How does an antibody grip a surface where small hydrophobic patches lie among charges of both signs? That is the problem posed by this site on a pentapeptide repeat-containing protein from a Chloroflexota bacterium. All structures and binding outcomes here are computed, and none comes from an assay.

Target: MWAHMIATTMLKTIPSDQALKRLSVGKPINTMWVTGLLNLDPLTVSRWLCGEDMRGIYQPIVIRGCYLDALDLARRTFYDRVELVDCRIERARFERAYFYTSLLIEDCVFKGDFSGQQMQSEGPIVFHNTVFTGYVDFSGATLRDDVNFLDVCFYGGTNLLYEMRDHCPERLGREVILRGCRFRSADVPDGLDTVRLGITPFLQSDSGRPES

Starting antibody Fv: VH: QVQLQQSDAELVKPGASVKISCKASGYDFKYHYLHWAKQKPEQGLEWIGYIFPLLDETKYNEKFKGKATLTADKSSSTAYMQLNSLTSEDSAVYFCKRRSRSHWGQGTTLTVSS VL: DIQMTQSPASLSVSVGETVTITCRASENILNQLAWYQQKQGKSPQLLVYAADRLEDGVPSRFSGSGSGTQYSLKINSLQSEDFGSYYCQHEVSPPHTFGGGTRLEIK

The predicted pose of the binder on its target:
């Protein structure tokens, strides 16, 4: 409620189609409430590979200080950086998104679920100082460079630790970097050394609402 | 192609300071931890510390606190290690390395002559 | 700090022999251990990561094993290009200490 109330009363609104005009010329969206679905289809270029349309986006996607009703990156290929900084996001879809260069999510709050099923990356991913109040799903994700989770809270639960394990159940893949992360105890696989891996379990009796 | 190109060998006097550079190319420099190590002739490797350029965050081996200072310039994709109050014990080859898979710089030889 | 004890410090062997180098950690390092090869005058090169994963392009005669506090690098059927120094390093928590090294020399 608190982040939503703040964004509603303090930010100028912009329709998603006007926000997209800035992105189309490689400019960031700054300090706005983007109303409705931010659908990136107008930025896509069809390119067929192995019988599949890659739906490529060549512009950087940079969104700062924004409140977003809905962000849909699903099933698209991002050839330049994607950066979400200081954003409050009600709904987000990342399933089957492909990140060639980098993904940065910093100082954000995700109010709903984060749908990252079958997400792929060639470049690094950083989640920093970010809160997930909904469920975070990484089922089938293939992340090929460093994946950093720094000061991240998974209040709504996640399968991250199950999906990012090495085939040895007591460790994570070398590419996964955790520091200062909080997980529901139920989401931590048996056999992980939480202290050494930088994992802080918490009980689900927590309200799951961040104050800061 | 990932590359870490280090600055040239240095010959310095005791008590001086030196700054060794490590220029990265072929990857997004700010999103990867960069580590430094020391190797004296005929001796093993010592871990000095790391920097995460995105956050300018450093961690040091206690042995090197006060001796080494790690910095990074994201705009030039270059990391630096400054070594202060040099003595003959600081004569060594210094390496930068990316945490990921087999990317070491070529090394920088430091000679501190009395 | 986690101490890494590597043995032997040096070893003289002939081409075609099988060698084993060991690293012992003072604490459980969760298989977060790398093995490096360093040839004279060169930078170290990664051989094995995560205790038992062979880096791409490394010959299959190299293998890593171990868990907990005890780890090994094995070189089957030693080749002439395998002579040099070998180091282990743990990566579980700072400081990321190295083993003392093993110098592998031709007999």
């Amino acid at each position: 409620m608190w982040a939503h109330m703040i964004a509603t009363t303090m930010l100028k609104t912009i329709p998603s189609d006007q926000a997209l005009k800035r992105l189309s010329v490689g400019k960031p969206i700054n300090t706005m409430w983007v109303t409705g679905l931010l659908n990136l289809d107008p930025l896509t270029v069809s390119r067929w590979l192995c019988g599949e349309d890659m739906r490529g986006i060549y512009q950087p996607i940079v969104i700062r200080g924004c409140y977003l009703d809905a962000l849909d990156l699903a099933r698209r290929t991002f050839y330049d950086r994607v950066e979400l900084v200081d954003c409050r996001i009600e709904r987000a879809r990342f399933e089957r998104a492909y990140f060639y260069t980098s993904l940065l999510i910093e100082d954000c709050v995700f109010k709903g679920d984060f749908s990252g099923q079958q997400m792929q990356s060639e470049g690094p991913i950083v989640f920093h100082n970010t809160v997930f109040t909904g469920y975070v799903d990484f089922s089938g994700a293939t992340l090929r460079d460093d994946v950093n989770f720094l000061d991240v809270c998974f209040y709504g639960g996640t399968n991250l630790l199950y999906e990012m394990r090495d085939h040895c159940p007591e460790r994570l893949g070398r590419e996964v970097i955790l520091r200062g992360c909080r997980f529901r105890s139920a989401d931590v696989p048996d056999g992980l050394d939480t202290v050494r891996l930088g994992i802080t379990p918490f009980l689900q009796s927590d309200s799951g609402r961040p104050e800061s | 192609q990932v590359q870490l190109q280090q600055s040239d060998a240095e010959l310095v006097k005791p008590g001086a300071s030196v700054k060794i550079s490590c220029k990265a190319s072929g990857y997004d420099f700010k999103y990867h931890y960069l580590h430094w190590a020391k190797q004296k002739p005929e001796q093993g490797l010592e871990w000095i510390g790391y920097i995460f350029p995105l956050l300018d965050e450093t961690k040091y081996n206690e042995k090197f606190k006060g001796k080494a200072t790690l910095t990074a310039d994201k705009s030039s994709s270059t990391a630096y290690m400054q070594l202060n109050s040099l003595t003959s014990e600081d004569s060594a080859v210094y390496f930068c390395k990316r945490r990921s898979r087999s990317h070491w710089g070529q090394g920088t030889t430091l000679t501190v002559s009395s | 700090d986690i101490q890494m004890t590597q043995s032997p410090a040096s070893l003289s062997v002939s081409v075609g022999e099988t060698v084993t180098i060991t690293c012992r950690a003072s604490e459980n390092i969760l298989n977060q251990l790398a093995w490096y090869q360093q040839k004279q005058g060169k930078s170290p090169q990664l051989l094995v990561y995560a205790a038992d994963r062979l880096e791409d392009g490394v010959p299959s005669r190299f293998s890593g094993s171990g868990s907990g506090t005890q780890y090994s690098l094995k070189i089957n059927s030693l080749q002439s290009e395998d002579f040099g120094s070998y180091y282990c390093q743990h990566e579980v928590s700072p400081p990321h200490t190295f083993g003392g090294g093993t110098r592998l020399e031709i007999k």

Numbering is sequential along each chain. Binder residues are marked heavy or light, and unmarked residues belong to the target. Each step is compared with the reference, the best design so far.

## Step 1: Heavy 32

What does heavy H32Y do in CDR-H1?

Result: It is predicted to strengthen binding greatly and becomes the reference. Like the histidine, tyrosine touches Pro124 and hydrogen-bonds to Asp145, but its packing moves from Asp146 to Asp145. Heavy Ser100 also gains a hydrogen bond to Asp145. The larger ring may fit these target loops better while still supplying a donor.

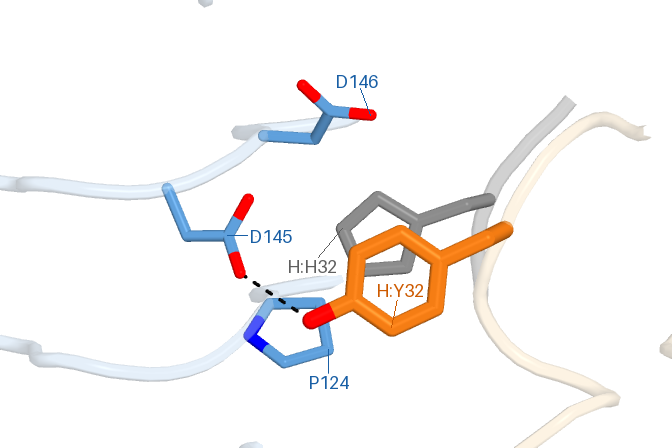
Heavy H32Y beside Pro124, Asp145 and Asp146, with the old side chain gray, the new one orange and target residues blue. These views use one predicted model apiece and draw its polar contacts as dashes; the text counts only contacts that most of the models share.

## Step 2: Heavy 33 and 101

How does heavy Y33F/R101E, spanning CDR-H1 and CDR-H3, fare?

Result: The pair is predicted to be severely damaging and is dropped. In the reference, heavy Tyr33 rests against Ile177, while heavy Arg101 only grazes Arg144 and Arg174. The variant cannot be placed reliably, so contacts cannot tell us whether the lost hydroxyl or the reversed charge is responsible.

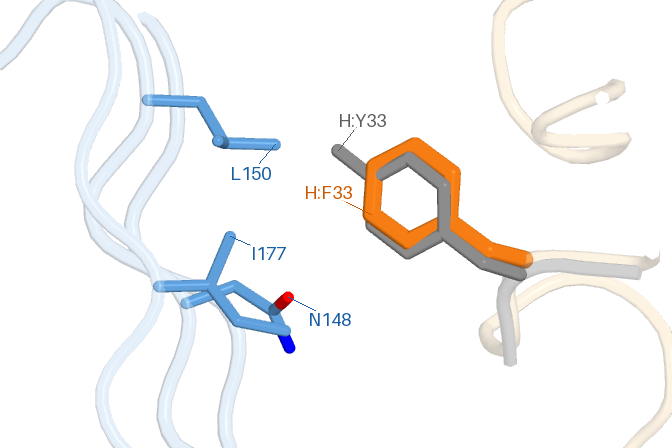
Heavy Y33F near Asn148, Leu150 and Ile177, with the variant overlaid on the earlier pose.

## Step 3: Heavy 55

What follows from heavy L55I in CDR-H2?

Result: It is predicted to be tolerated, without gain, so the reference stands. Both isomers lie against His128. Despite some reshuffled contacts elsewhere, this strand position seems to accept either branching pattern.

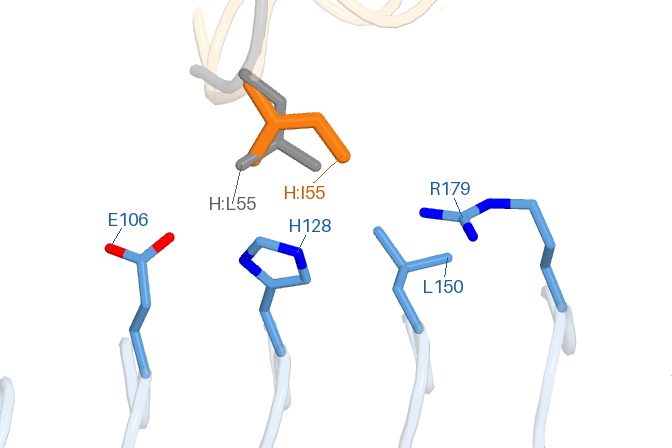
Heavy L55I with Glu106, His128, Leu150 and Arg179.

## Step 4: Light 91

What about light E91S in CDR-L3?

Result: This mutation is predicted to be advantageous and is carried forward. The glutamate's salt bridge to Arg174 disappears, and serine makes no lasting contact. However, heavy Arg99 leaves the similarly charged Arg174 to pair with Glu175 and touch Ile177. Removing the acid may let its neighbors settle more favorably.

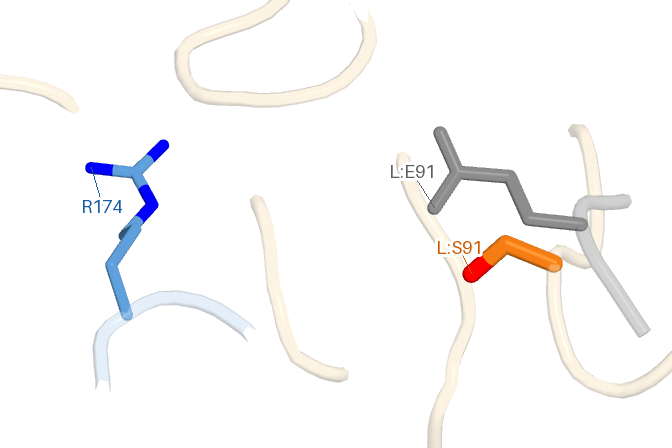
Light E91S and Arg174.

## Step 5: Light 30

How does CDR-L1 respond to light L30G?

Result: Binding is predicted to weaken, and the leucine stays. It meets Leu197 on a target helix, which glycine has no side chain to reach. Lost hydrophobic contact is the likely cost, perhaps along with a floppier loop.

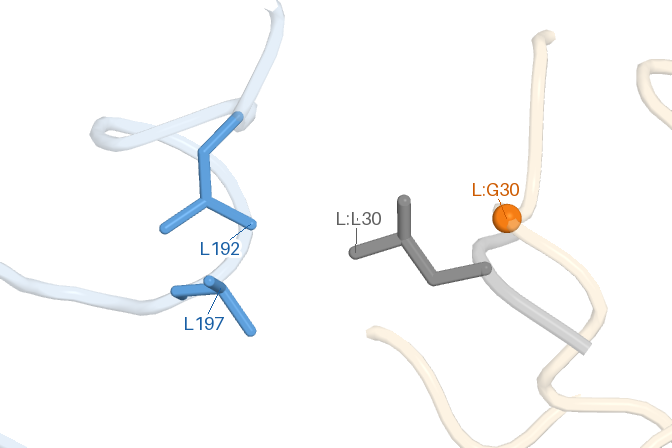
Light L30G near Leu192 and Leu197.

## Step 6: Heavy 31 and 99

What happens with heavy Y31L/R99S, in CDR-H1 and CDR-H3?

Result: Together they are predicted to strengthen binding, giving a new reference. Heavy Leu31 keeps the tyrosine's contact with Pro124 but gives up Ser102 and Val126. Heavy Ser99 trades the arginine's Glu175 salt bridge and Ile177 contact for a hydrogen bond to Asp146.

Nearby, heavy Tyr33 reaches Asn148 and heavy Phe52 reaches Val126. Smaller side chains may allow a closer fit, though neither mutation can be credited alone.

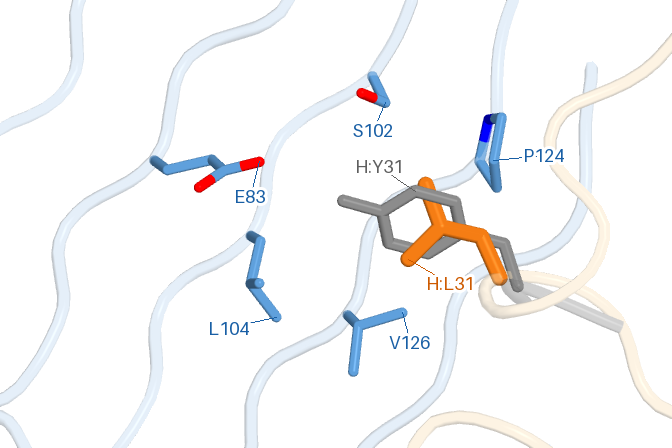
Heavy Y31L with Glu83, Ser102, Leu104, Pro124 and Val126.

## Step 7: Heavy 31 and 54

What comes of heavy L31Y/L54F, in CDR-H1 and CDR-H2?

Result: Predicted binding is essentially unchanged, and neither is kept. The tyrosine regains Ser102 and Val126, and heavy Phe54 meets Leu104 and Glu106, where leucine only brushed the strands. Meanwhile, heavy Tyr33 loses Asn148 and heavy Phe52 loses Val126, so gains and losses may cancel.

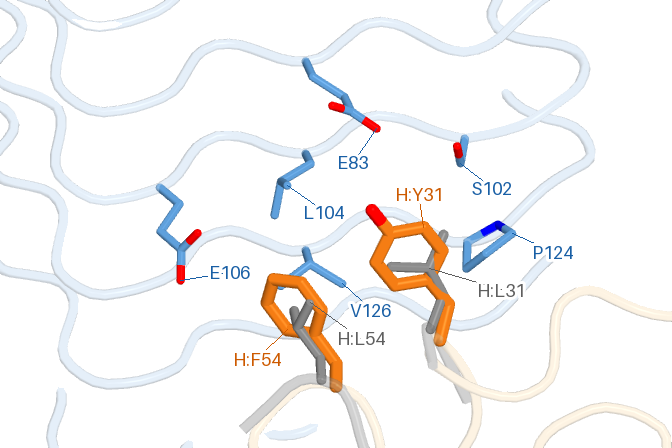
Heavy L31Y/L54F with Glu83, Ser102, Leu104, Glu106, Pro124 and Val126.

## Step 8: Heavy 101 and light 52

How does heavy R101Y/light D52R, in CDR-H3 and CDR-L2, compare?

Result: The combination is predicted to be tolerated but no better, leaving the reference in place. Tyrosine removes a positive charge beside Arg174, makes a backbone hydrogen bond with that residue and touches Glu175. Light Arg52 exchanges a hydrogen bond to His167 for a salt bridge to Glu170. Both look sensible, but heavy Ser100 loses its bond to Asp145, among other changes that may offset them.

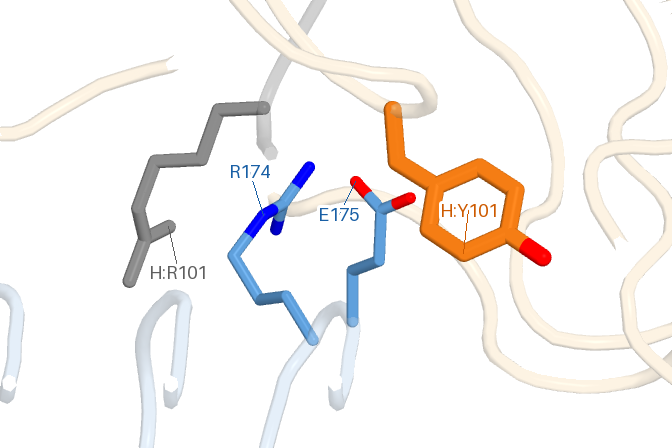
Heavy R101Y with Arg174 and Glu175, the old binder overlaid on the new pose.

## Step 9: Light 27

What is the effect of light E27Q in CDR-L1?

Result: It is predicted to be neutral and is not adopted. The glutamate pairs with Arg196 but also sits near the negative Asp193. Glutamine still touches Asp193 while shedding both attraction and repulsion, plausibly an even trade.

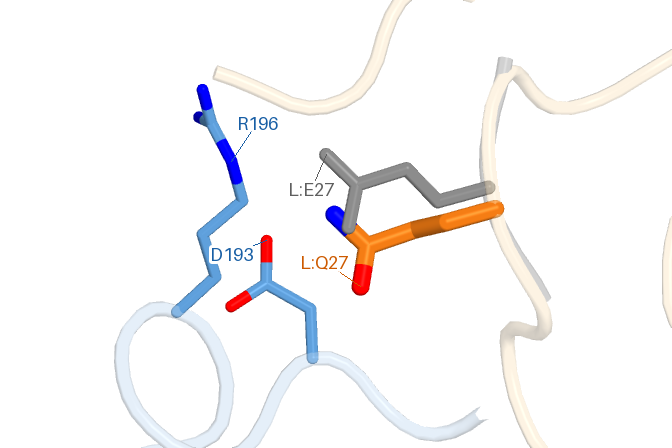
Light E27Q with Asp193 and Arg196.

## Step 10: Heavy 99

How does CDR-H3 take heavy S99K?

Result: Lysine is predicted to weaken binding sharply, so serine remains. The hydrogen bond from this position to Asp146 gives way to a salt bridge with Glu175, and the antibody sits differently on the target. Arginine made the same bridge before step 6. A long cation may be hard to accommodate here, even with an acid available.

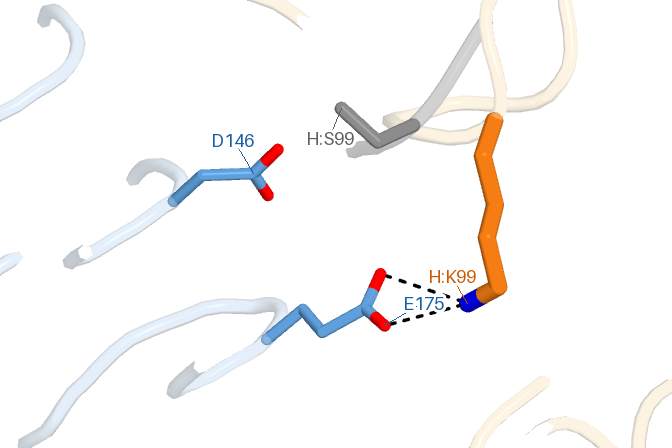
Heavy S99K with Asp146 and Glu175.

## Step 11: Heavy 55 and 99

Where does heavy L55F/S99T lead?

Result: This variant is predicted to be damaging and is set aside. Phenylalanine keeps His128 and adds Leu150, while threonine keeps the Asp146 hydrogen bond and adds Glu175. Heavy Tyr33 loses Asn148, but that also happens in tolerated variants. Extra bulk at either position may be the problem, though the contacts do not settle it.

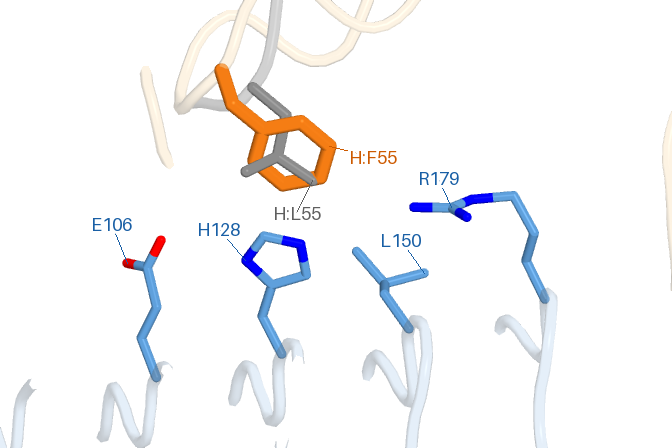
Heavy L55F with Glu106, His128, Leu150 and Arg179.

## Step 12: Heavy 52 and light 91

What does heavy F52I/light S91N do across CDR-H2 and CDR-L3?

Result: A large loss of binding is predicted, and the reference holds. The phenylalanine spans Val126 and Leu150, whereas isoleucine reaches only Leu150. Asparagine hydrogen-bonds to Glu175, which serine scarcely approaches. Poorer hydrophobic coverage or crowding at light 91 could each contribute.

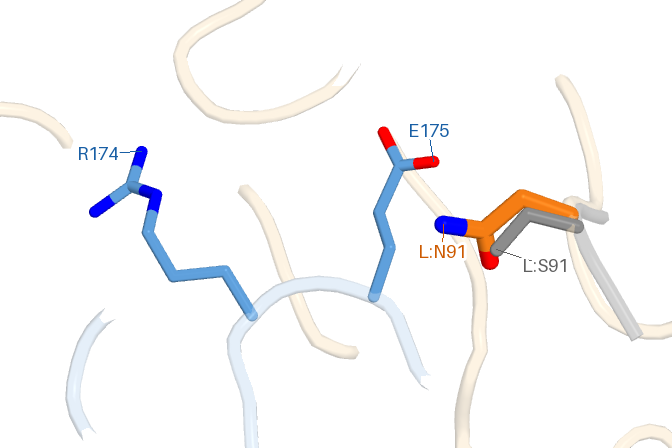
Light S91N with Arg174 and Glu175.

## Step 13: Heavy 31 and light 31

How does heavy L31P/light N31R, in CDR-H1 and CDR-L1, turn out?

Result: It is predicted to be highly damaging and is discarded. Proline still touches Pro124 but may constrain the antibody's backbone. Arginine abandons the asparagine's hydrogen bond to His167 and lies against Pro169, while light Tyr49 loses its bond to Arg174. Either mutation could be to blame.

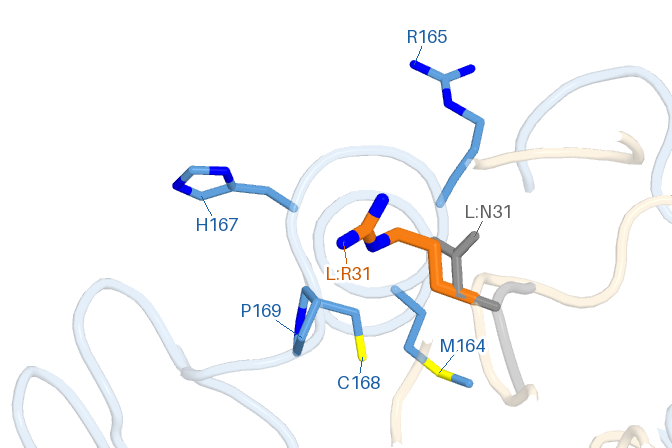
Light N31R with Met164, Arg165, His167, Cys168 and Pro169.

## Step 14: Light 52

What changes with light D52V in CDR-L2?

Result: Valine is predicted to be tolerated, with no advantage, so aspartate stays. A hydrogen bond to His167 is replaced by nonpolar contact with Pro169. Light Arg53 swaps its Glu170 salt bridge for hydrogen bonds to the backbone of Pro169 and Glu170. As in step 8, this edge seems to allow alternative arrangements.

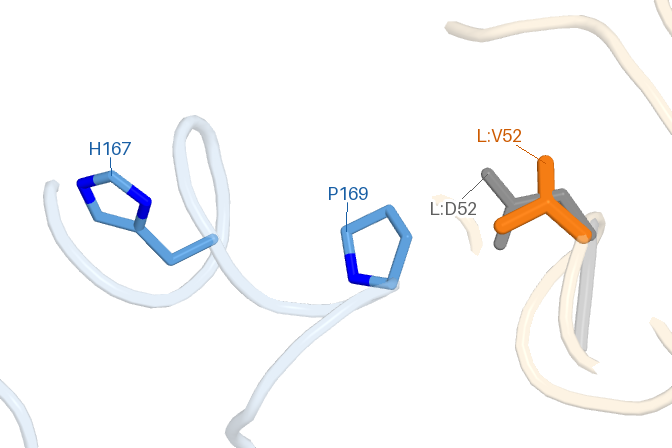
Light D52V with His167 and Pro169.

## Step 15: Heavy 55 and light 31

What is the outcome of heavy L55Q/light N31Y?

Result: The pair is predicted to weaken binding greatly and is not retained. The antibody moves, and glutamine leaves His128 to hydrogen-bond with Arg182 and touch Phe202. Tyrosine loses the asparagine's hold on His167 and finds no stable partner. Giving up both histidine contacts may unseat the binder, but their separate costs are unknown.

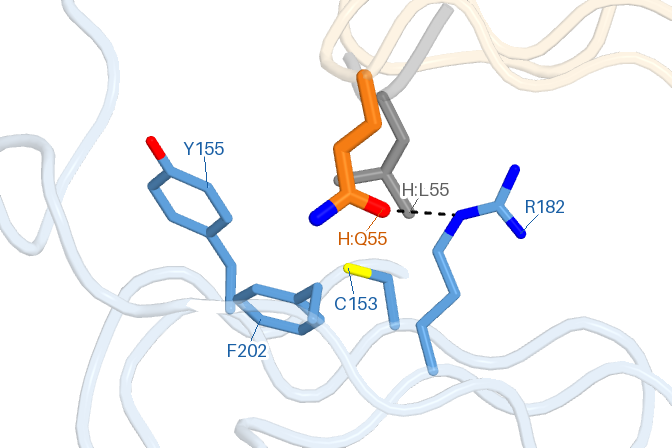
Heavy L55Q with Cys153, Tyr155, Arg182 and Phe202, the old binder overlaid on the new pose.

## What this target wants

The best design comes from step 6 and carries heavy Y31L/H32Y/R99S and light E91S. It is predicted to bind far more strongly than the starting antibody.

Final design: VH: QVQLQQSDAELVKPGASVKISCKASGYDFKLYYLHWAKQKPEQGLEWIGYIFPLLDETKYNEKFKGKATLTADKSSSTAYMQLNSLTSEDSAVYFCKRSSRSHWGQGTTLTVSS VL: DIQMTQSPASLSVSVGETVTITCRASENILNQLAWYQQKQGKSPQLLVYAADRLEDGVPSRFSGSGSGTQYSLKINSLQSEDFGSYYCQHSVSPPHTFGGGTRLEIK

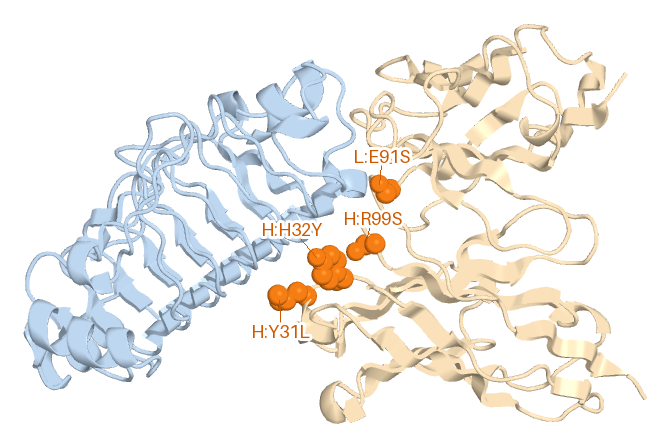
The final complex, with the target pale blue, the binder pale orange and side chains that differ from the start as orange spheres.

The predictions favor tyrosine at heavy 32, against Pro124 and Asp145, and leucine over glycine at light 30, beside Leu197. They also favor serine at heavy 99, where it bonds to Asp146, and at light 91. Heavy Ser100 adds a hydrogen bond to Asp145.

Across the strands, the favored design has aromatics at heavy 33 and 52, covering Ile177, Val126 and Leu150, and leucine at heavy 55 against His128, where isoleucine also serves. Light Asn31 bonds to His167. The case for keeping heavy Tyr33, heavy Phe52 and light Asn31 is less certain, since it rests on paired mutations. Light 27 and 52 appear more forgiving.

The predictions argue against lysine at heavy 99 and against adding bulk or salt bridges for their own sake. Near Arg174 and Glu175, they lean toward small, uncharged side chains at heavy 99 and light 91, even at the price of an ion pair.